# Nanobody substitutions against a divergent 4Fe-4S mono-cluster domain-containing protein

The target is a divergent 4Fe-4S mono-cluster domain-containing protein from Staphylococcaceae.

Target sequence: MAKQYTGNDIDVFFEPKRCIHAAECVKNLPSVFDTSKRPWVDPSQSDADTIARVVELCPSGALTYNRKDGAPNEHHDHTEVTIGDNNEIYLRGEATIKWNDETIYVNRAILKGDANTKEYPFYTKNN

Starting nanobody (both chains numbered sequentially): EVQLVESGGGLVQAGGSLRLSCVASGIISLGALKAWYRQPPGNERDWVATILSGLTKYADSVKGRFTVSRDNAKNTLYLQMNSLEPEDTATYYCWDDVSDIWGQGTLVTVSS

Predicted structure:
């Protein structure tokens, strides 16, 4: 279940279960992503273009966004697949994931590369 | 439905150490931002430390002395407090961002 952080021109969504590392957003845009604040994401603190660019640095897709200013949402001309050192599968680009009887649409994701995909298809760092 | 219960507080001499625990019951998101706050007697609740996955952040007053960590298998958040000072005396609370829920707190008293 994703949590929504509403801004004027852009909304940011966070899926905690997919979060493996939030450092890129905190490092690159601390005015918006500040873990000492409640809420820790405040999309009103920067422009939508900057927020969108920084969100796209997150490889797992735990952070996503929806533009409300008429500019296009996330798009990739190609889907890049990278095999990680621990058999995880990095997707960067638009993909449809068929998992069990579900269809999941992503622009970024890290998938499990092993037999445990039946319970949850996305890579998680914690246990 | 989610509850947070802090424990591990008590009386300790300056220079001592304590480890606080915060056990979550019910369904919580393991990747959610979690934090420790403290409320000194007669004062406002102050932010102490945050953990989001492996990313930690600390208030300046506790850097180098306190360490936040978690054990997802036990659904437990920890605060290791070393080199305690009398100004660390407070009720310590844990907090979960997604549920926006606080625990009831555990009292830490540091005597000089």
């Amino acid at each position: 279940m994703a949590k929504q952080y509403t801004g004027n021109d852009i909304d940011v969504f966070f899926e905690p279960k997919r979060c493996i590392h939030a450092a890129e957003c905190v490092k690159n845009l601390p005015s918006v992503f500040d873990t000492s604040k409640r809420p820790w994401v405040d999309p009103s603190q920067s422009d939508a273009d900057t927020i969108a660019r920084v969100v796209e640095l997150c490889p797992s897709g735990a952070l996503t966004y929806n533009r409300k200013d008429g500019a296009p949402n996330e798009h990739h001309d190609h889907t890049e697949v990278t095999i990680g050192d621990n058999n995880e599968i990095y997707l960067r680009g638009e993909a449809t994931i068929k998992w069990n009887d579900e269809t999941i649409y992503v622009n970024r994701a890290i998938l499990k590369g092993d037999a445990n995909t039946k319970e949850y298809p996305f890579y998680t760092k914690n246990n | 439905e989610v509850q947070l219960v802090e424990s591990g507080g008590g009386l300790v001499q300056a220079g001592g150490s304590l480890r606080l625990s915060c056990v979550a019951s019910g369904i919580i998101s393991l990747g959610a931002l979690k934090a420790w706050y403290r409320q000194p007697p007669g004062n406002e609740r102050d932010w102490v430390a945050t953990i989001l996955s492996g990313l930690t952040k600390y208030a300046d007053s506790v850097k180098g002395r306190f360490t936040v960590s978690r054990d997802n298998a036990k659904n437990t958040l920890y605060l290791q407090m070393n080199s305690l000072e009398p100004e660390d005396t407070a009720t310590y609370y844990c907090w979960d961002d997604v549920s926006d829920i606080w625990g009831q707190g555990t009292l830490v008293t540091v005597s000089s």

Every structure and effect reported here comes from computational prediction, not measurement.

## L to Q at position 33

This CDR1 substitution scores far below the starting design, which remains the current lead. The binder's L33 rests against target T35 and W40, whereas the glutamine candidate has no reliable pose. A polar amide probably suits this contact less well than leucine's hydrocarbon.

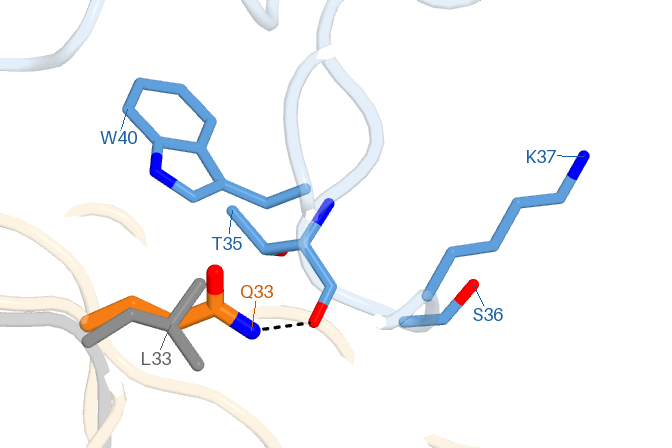
L to Q at position 33 near target T35 and W40, with the old side chain gray, the new one orange and target residues blue. Throughout, dashed lines are the polar contacts of just the one model drawn; the description keeps to bonds found in a majority of the models.

## A to G at position 32

The candidate scores above the starting design and becomes the current lead. In CDR1, A32 lies against target P16, while glycine only grazes F14 and P16. Added backbone freedom might help, but the contacts do not explain the gain.

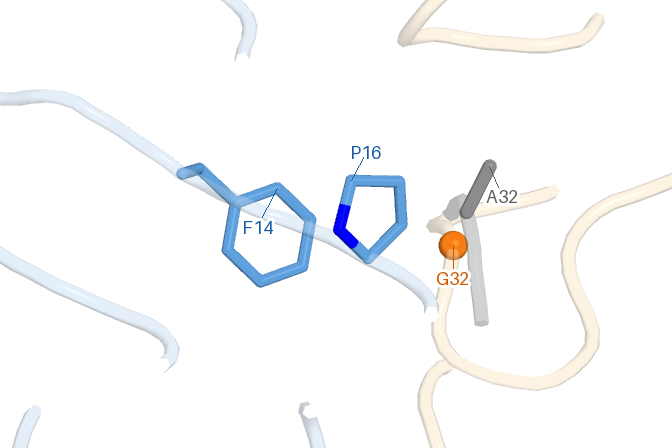
A to G at position 32, beside target F14 and P16.

## T to V at position 50, L to I at 52, S to G at 53

These CDR2 substitutions score far below the current lead and leave the pose uncertain. In the lead, T50 and S53 hydrogen-bond to the target backbone at T35 and C19, respectively, and L52 contacts target C19, A22 and W40. Removing both hydroxyls may be the cost, though neither substitution is isolated.

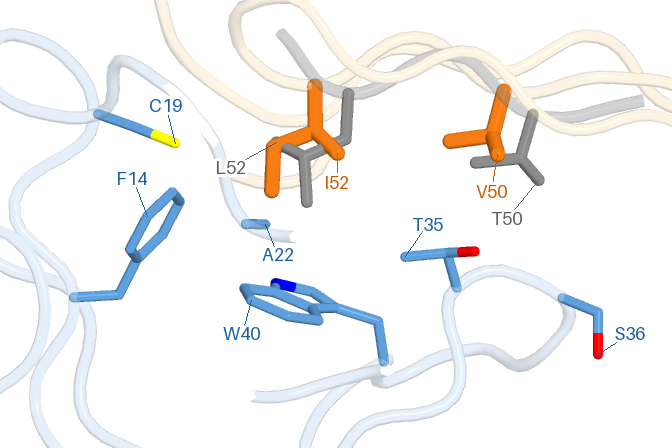
L to I at position 52 and T to V at 50, near target A22, T35 and W40.

## L to I at position 30, L to Q at 52, S to I at 53, D to V at 97

The combination scores far below the current lead, with no dependable pose. In CDR3, the lead's D97 forms a salt bridge and a backbone hydrogen bond with target K3, plus hydrogen bonds to Y5 and W40. Valine cannot supply the side-chain bonds, and Q52 brings polarity to a largely nonpolar patch, so either could contribute.

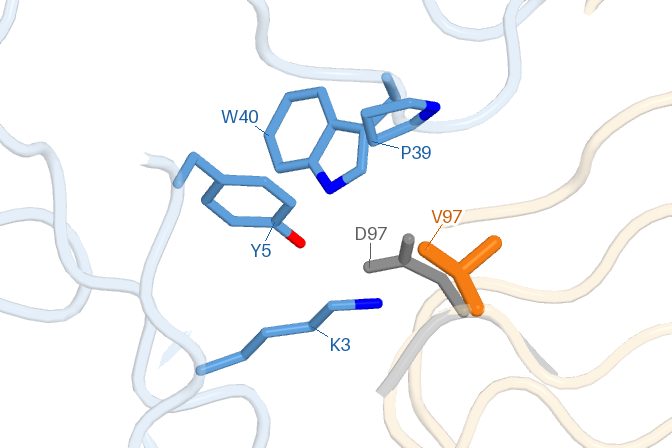
D to V at position 97, overlaid on the lead's pose near target K3, Y5 and W40.

## L to K at position 52, K to Y at 57, W to Y at 95

This candidate scores far below the current lead and cannot be placed confidently. It puts a charge where binder L52 meets target W40, removes the lysine that pairs with target D34, and shrinks the ring lying against target R38. Any of these could be responsible.

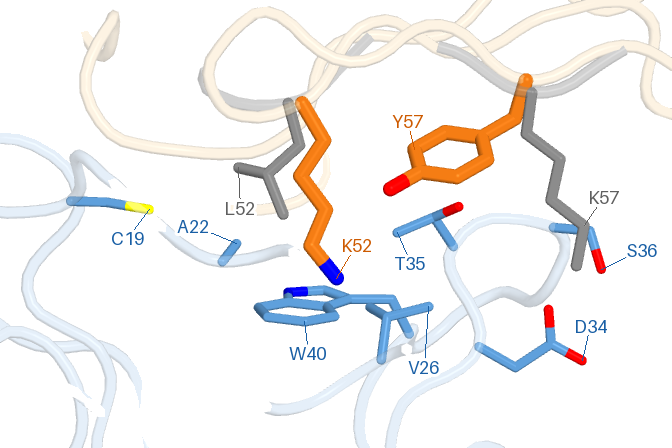
L to K at position 52 and K to Y at 57, overlaid on the lead's pose near target D34 and W40.

## S to E at position 29, G to N at 31, V to F at 98

Together these score above the current lead, and all are carried forward. In CDR3, F98 extends valine's contact with target P16 to M1 and K3, plausibly covering more nonpolar surface. In CDR1, N31 gains a hydrogen bond to target N127, while E29 keeps the P16 contact but loses serine's bond to the K17 backbone. Their separate contributions are unknown.

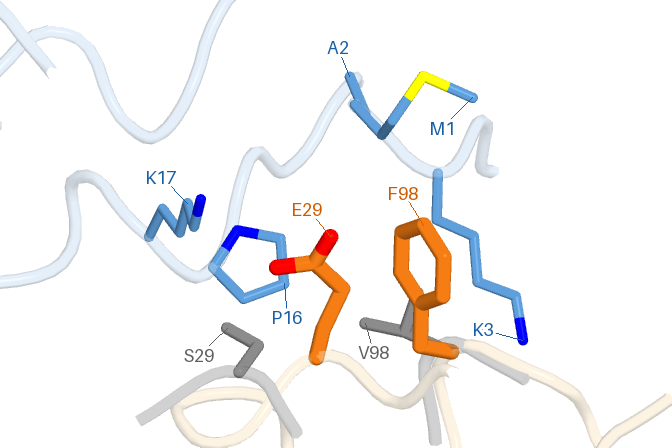
V to F at position 98 and S to E at 29, with target M1, K3, P16 and K17.

## T to Y at position 50

Tyrosine scores far below the current lead and yields no trustworthy pose. The binder's T50 sits against target T35 and hydrogen-bonds to its backbone. A large ring probably neither fits that space nor places its hydroxyl where threonine does.

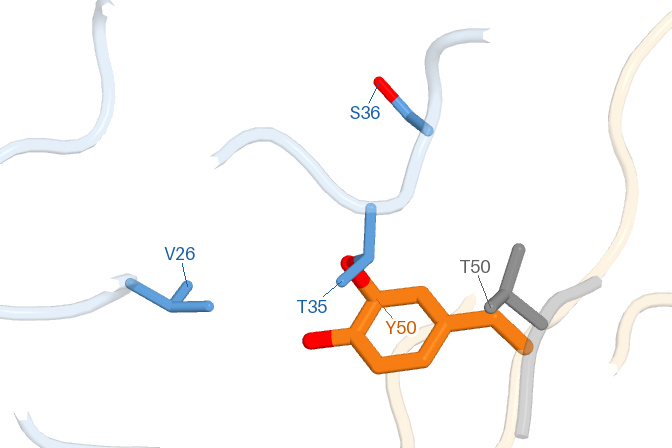
T to Y at position 50, near target V26, T35 and S36.

## G to Q at position 32, G to Q at 54, L to M at 55, F to L at 98

The set scores far below the current lead. Binder L98 retains target M1 but loses K3 and P16. Binder Q32 now meets P16, M55 adds target V26 and T35, and Q54 makes no consistent contact. Losing the aromatic ring, or replacing two flexible glycines, may outweigh the added contacts.

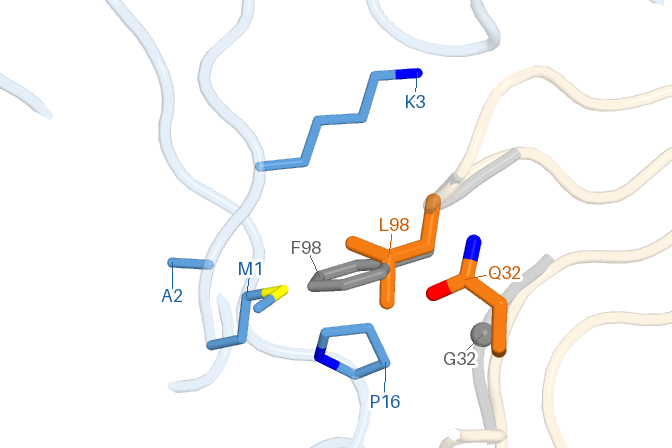
F to L at position 98 and G to Q at 32, with target M1, K3 and P16.

## S to A at position 53

Alanine scores level with the current lead and is not kept. In this lead, S53 only brushes target C19, and A53 similarly skims C19 and I20. The hydroxyl appears dispensable here.

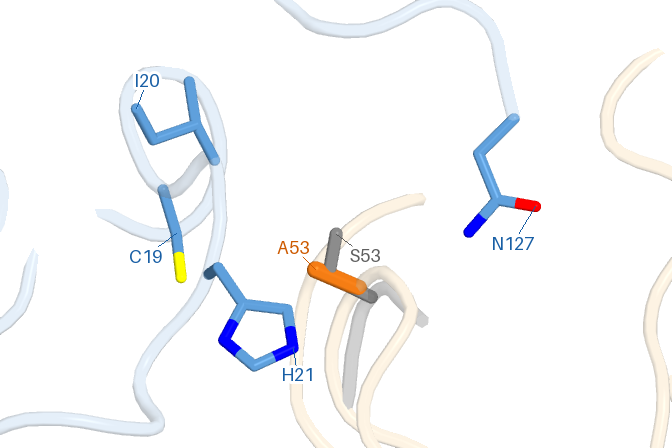
S to A at position 53, beside target C19 and I20.

## G to P at position 32, L to F at 55, D to G at 97, D to S at 100

With these substitutions the candidate scores far below the current lead, and its pose is unresolved. It loses both acids that pair with the target, D97 with K3 and D100 with R38. Proline also constrains CDR1 and phenylalanine adds bulk by target A23, so the cause is ambiguous.

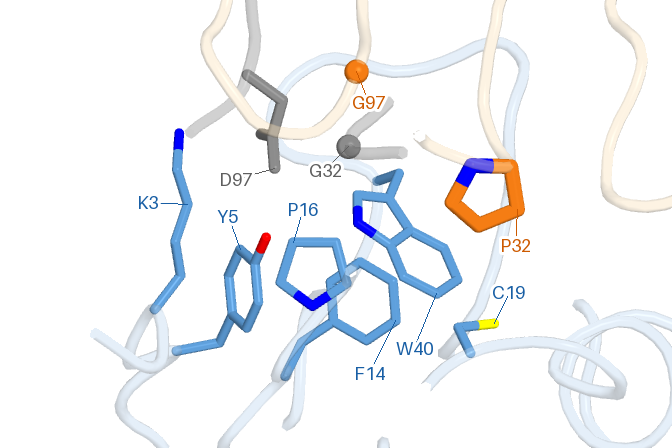
D to G at position 97 and G to P at 32, with target K3, Y5, P16 and W40.

## F to Y at position 98

This candidate scores on a par with the current lead, which is retained. Both rings contact target M1, K3 and P16, suggesting that the ring does the work and the hydroxyl adds little.

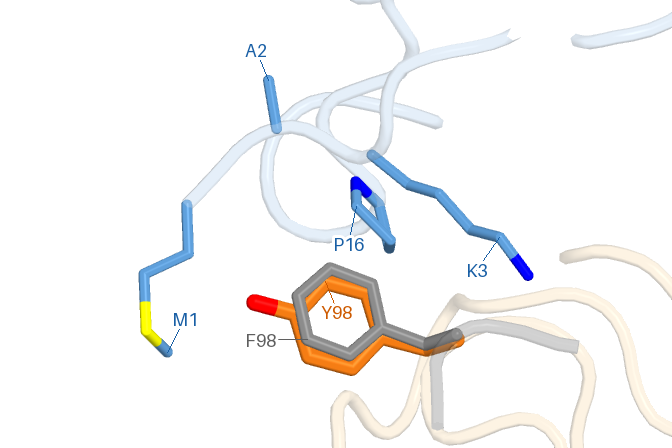
F to Y at position 98, against target M1, K3 and P16.

## L to A at position 30, L to I at 52, S to A at 53, S to Y at 99

The combination scores above the current lead and replaces it. Binder I52 keeps leucine's contacts with target F14 and W40 and adds A22, while A53 lightly touches target C19 and K125. Binder positions 30 and 99 have no stable contact before or after. These small differences do not clearly explain the gain.

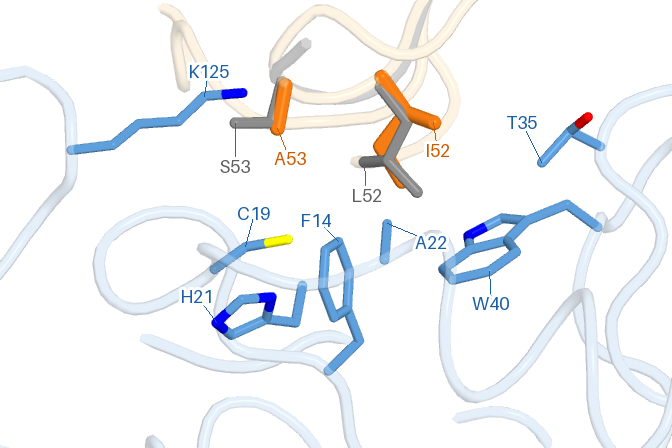
L to I at position 52 and S to A at 53, with target F14, C19, A22 and W40.

## E to Q at position 29, A to Y at 53, W to E at 95, D to W at 97

The resulting candidate scores far below the current lead and lacks a convincing pose. Tryptophan at 97 cannot reproduce the acid's pairing with target K3. Glutamate at 95 complements target R38 in charge but gives up the flat ring against it, and tyrosine may crowd position 53.

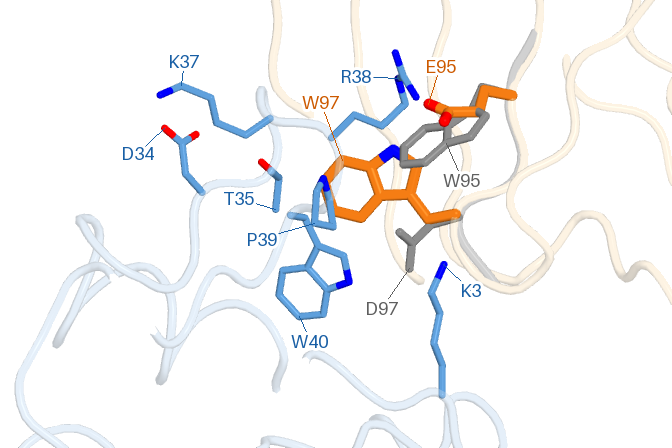
D to W at position 97 and W to E at 95, overlaid on the lead's pose near target K3, R38 and W40.

## E to S at position 29, A to H at 53, F to D at 98

These substitutions score far below the current lead. Binder S29 still meets target P16, and H53 gains a hydrogen bond to the target's I20 backbone. However, D98 keeps only P16, losing M1, A2 and K3. As with leucine there, the missing ring is a plausible but unisolated cause.

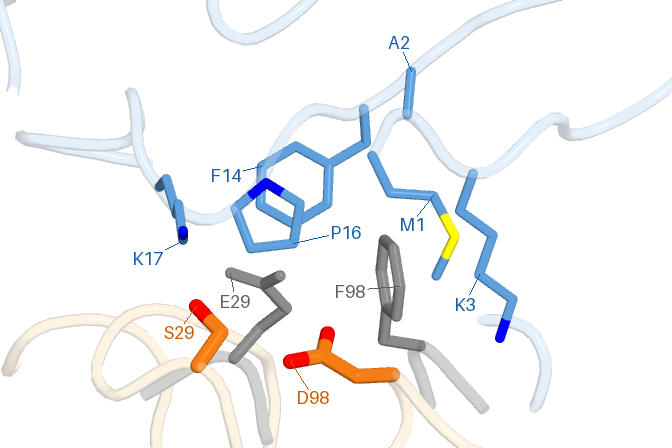
F to D at position 98 and E to S at 29, with target M1, A2, K3 and P16.

## G to Q at position 54, W to Q at 95, D to Y at 97

The candidate scores far below the current lead, and the binder shifts on the target. Binder Y97 trades the bonds to target K3, Y5 and W40 for a bond to the T35 backbone and contacts with T35, R38 and W40. Binder Q95 hardly reaches R38, and I52 leaves target F14 and W40. The new contacts apparently cannot replace the old arrangement.

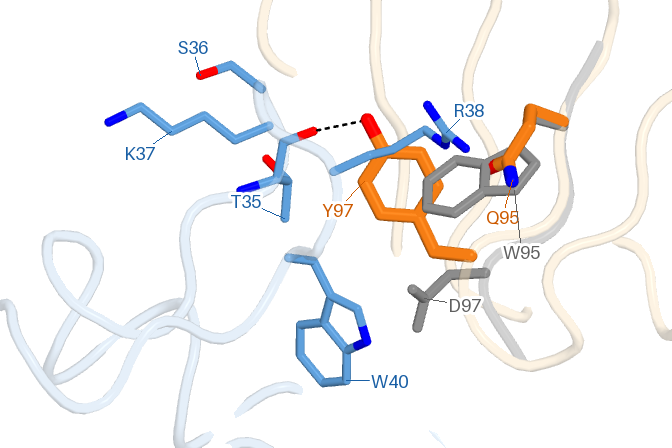
D to Y at position 97 and W to Q at 95, with the lead overlaid on the candidate's pose near target T35, R38 and W40.

## E to D at position 29, G to A at 32, I to L at 52, F to Y at 98

This conservative set scores about level with the current lead and is not adopted. Binder L52 contacts the same target residues as isoleucine, and A32 meets target P16. Binder D29 and Y98 hydrogen-bond to the target backbone at K17 and M1, respectively, without evident net benefit.

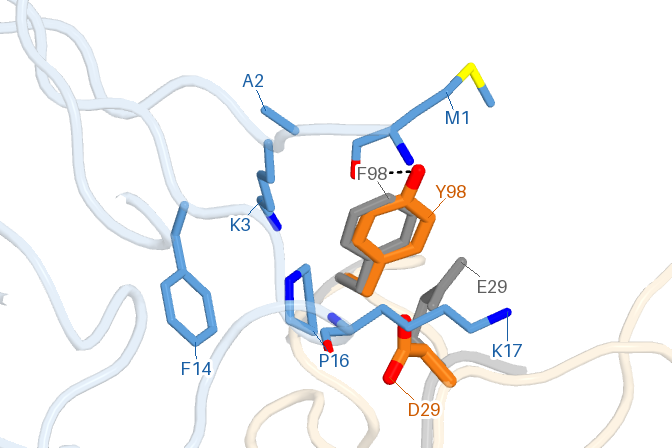
F to Y at position 98 and E to D at 29, with target M1, K3, P16 and K17.

## N to D at position 31, L to E at 33, D to S at 97

Together these score far below the current lead, with no credible pose. Glutamate puts a charge where leucine meets target T35 and W40, echoing the earlier glutamine result. Serine also forfeits the salt bridge to target K3, so the loss may be shared.

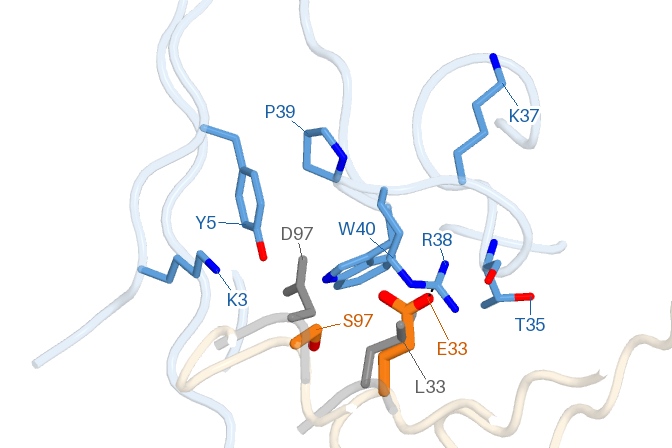
D to S at position 97 and L to E at 33, with target K3, Y5, T35 and W40.

## G to A at position 32

Restoring alanine scores much the same as the current lead, so glycine stays. The methyl again rests on target P16. Glycine's earlier advantage is not reproduced and may depend on the surrounding sequence.

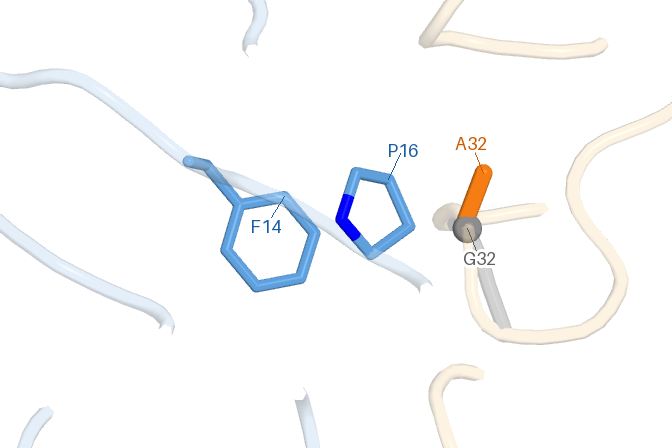
G to A at position 32, beside target F14 and P16.

## N to Y at position 31, L to D at 33, I to R at 52, G to V at 54

This candidate scores far below the current lead, and no pose is well supported. Charged side chains replace L33 and I52, both of which contact target W40. That mismatch is a likely cause, although added bulk at 31 and 54 may contribute.

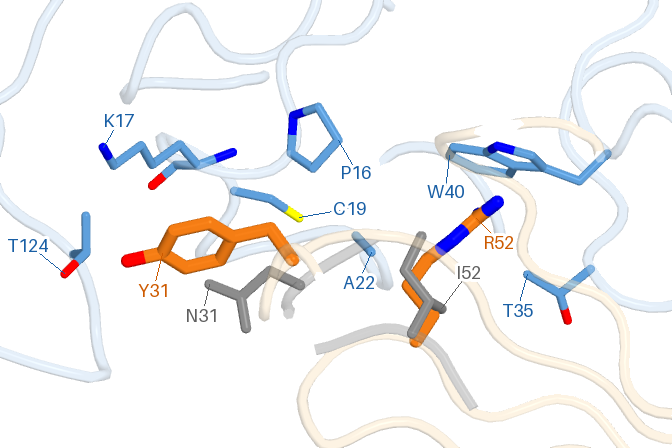
I to R at position 52 and N to Y at 31, overlaid on the lead's pose near target P16, A22 and W40.

## Final design and target preferences

The best design scores far above the start and has a confidently predicted interface. It differs from the start by E29, A30, N31, G32, I52, A53, F98 and Y99.

Final sequence: EVQLVESGGGLVQAGGSLRLSCVASGIIEANGLKAWYRQPPGNERDWVATIIAGLTKYADSVKGRFTVSRDNAKNTLYLQMNSLEPEDTATYYCWDDFYDIWGQGTLVTVSS

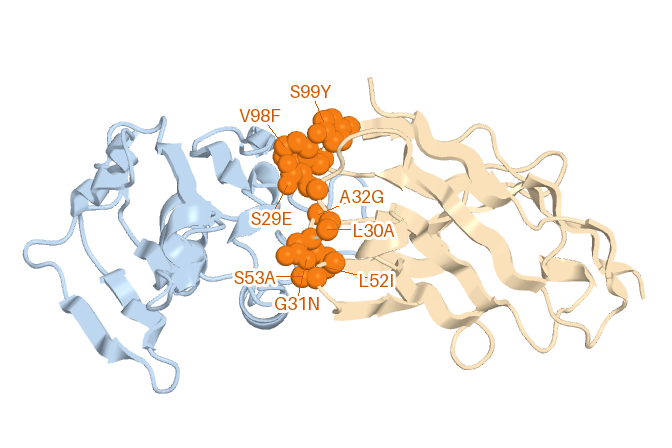
The final complex, with the target pale blue, the binder pale orange and side chains differing from the start as orange spheres.

The predictions favor aliphatic binder residues around target W40: leucine at 33 and leucine or isoleucine at 52. They also favor a small threonine at 50 against the target's T35 backbone, and phenylalanine or tyrosine at 98 across target M1, K3 and P16. Binder D97 bonds to target K3, Y5 and W40, K57 pairs with target D34, and W95 lies against target R38. Every candidate replacing one of these three scores far lower, though always with other substitutions present.

Small residues suit the modelled interface at binder positions 32 (glycine or alanine) and 53 (alanine or serine). The predictions argue against polar or charged side chains at 33 and 52, a bulky ring at 50, and giving up the acid at 97 or the ring at 98.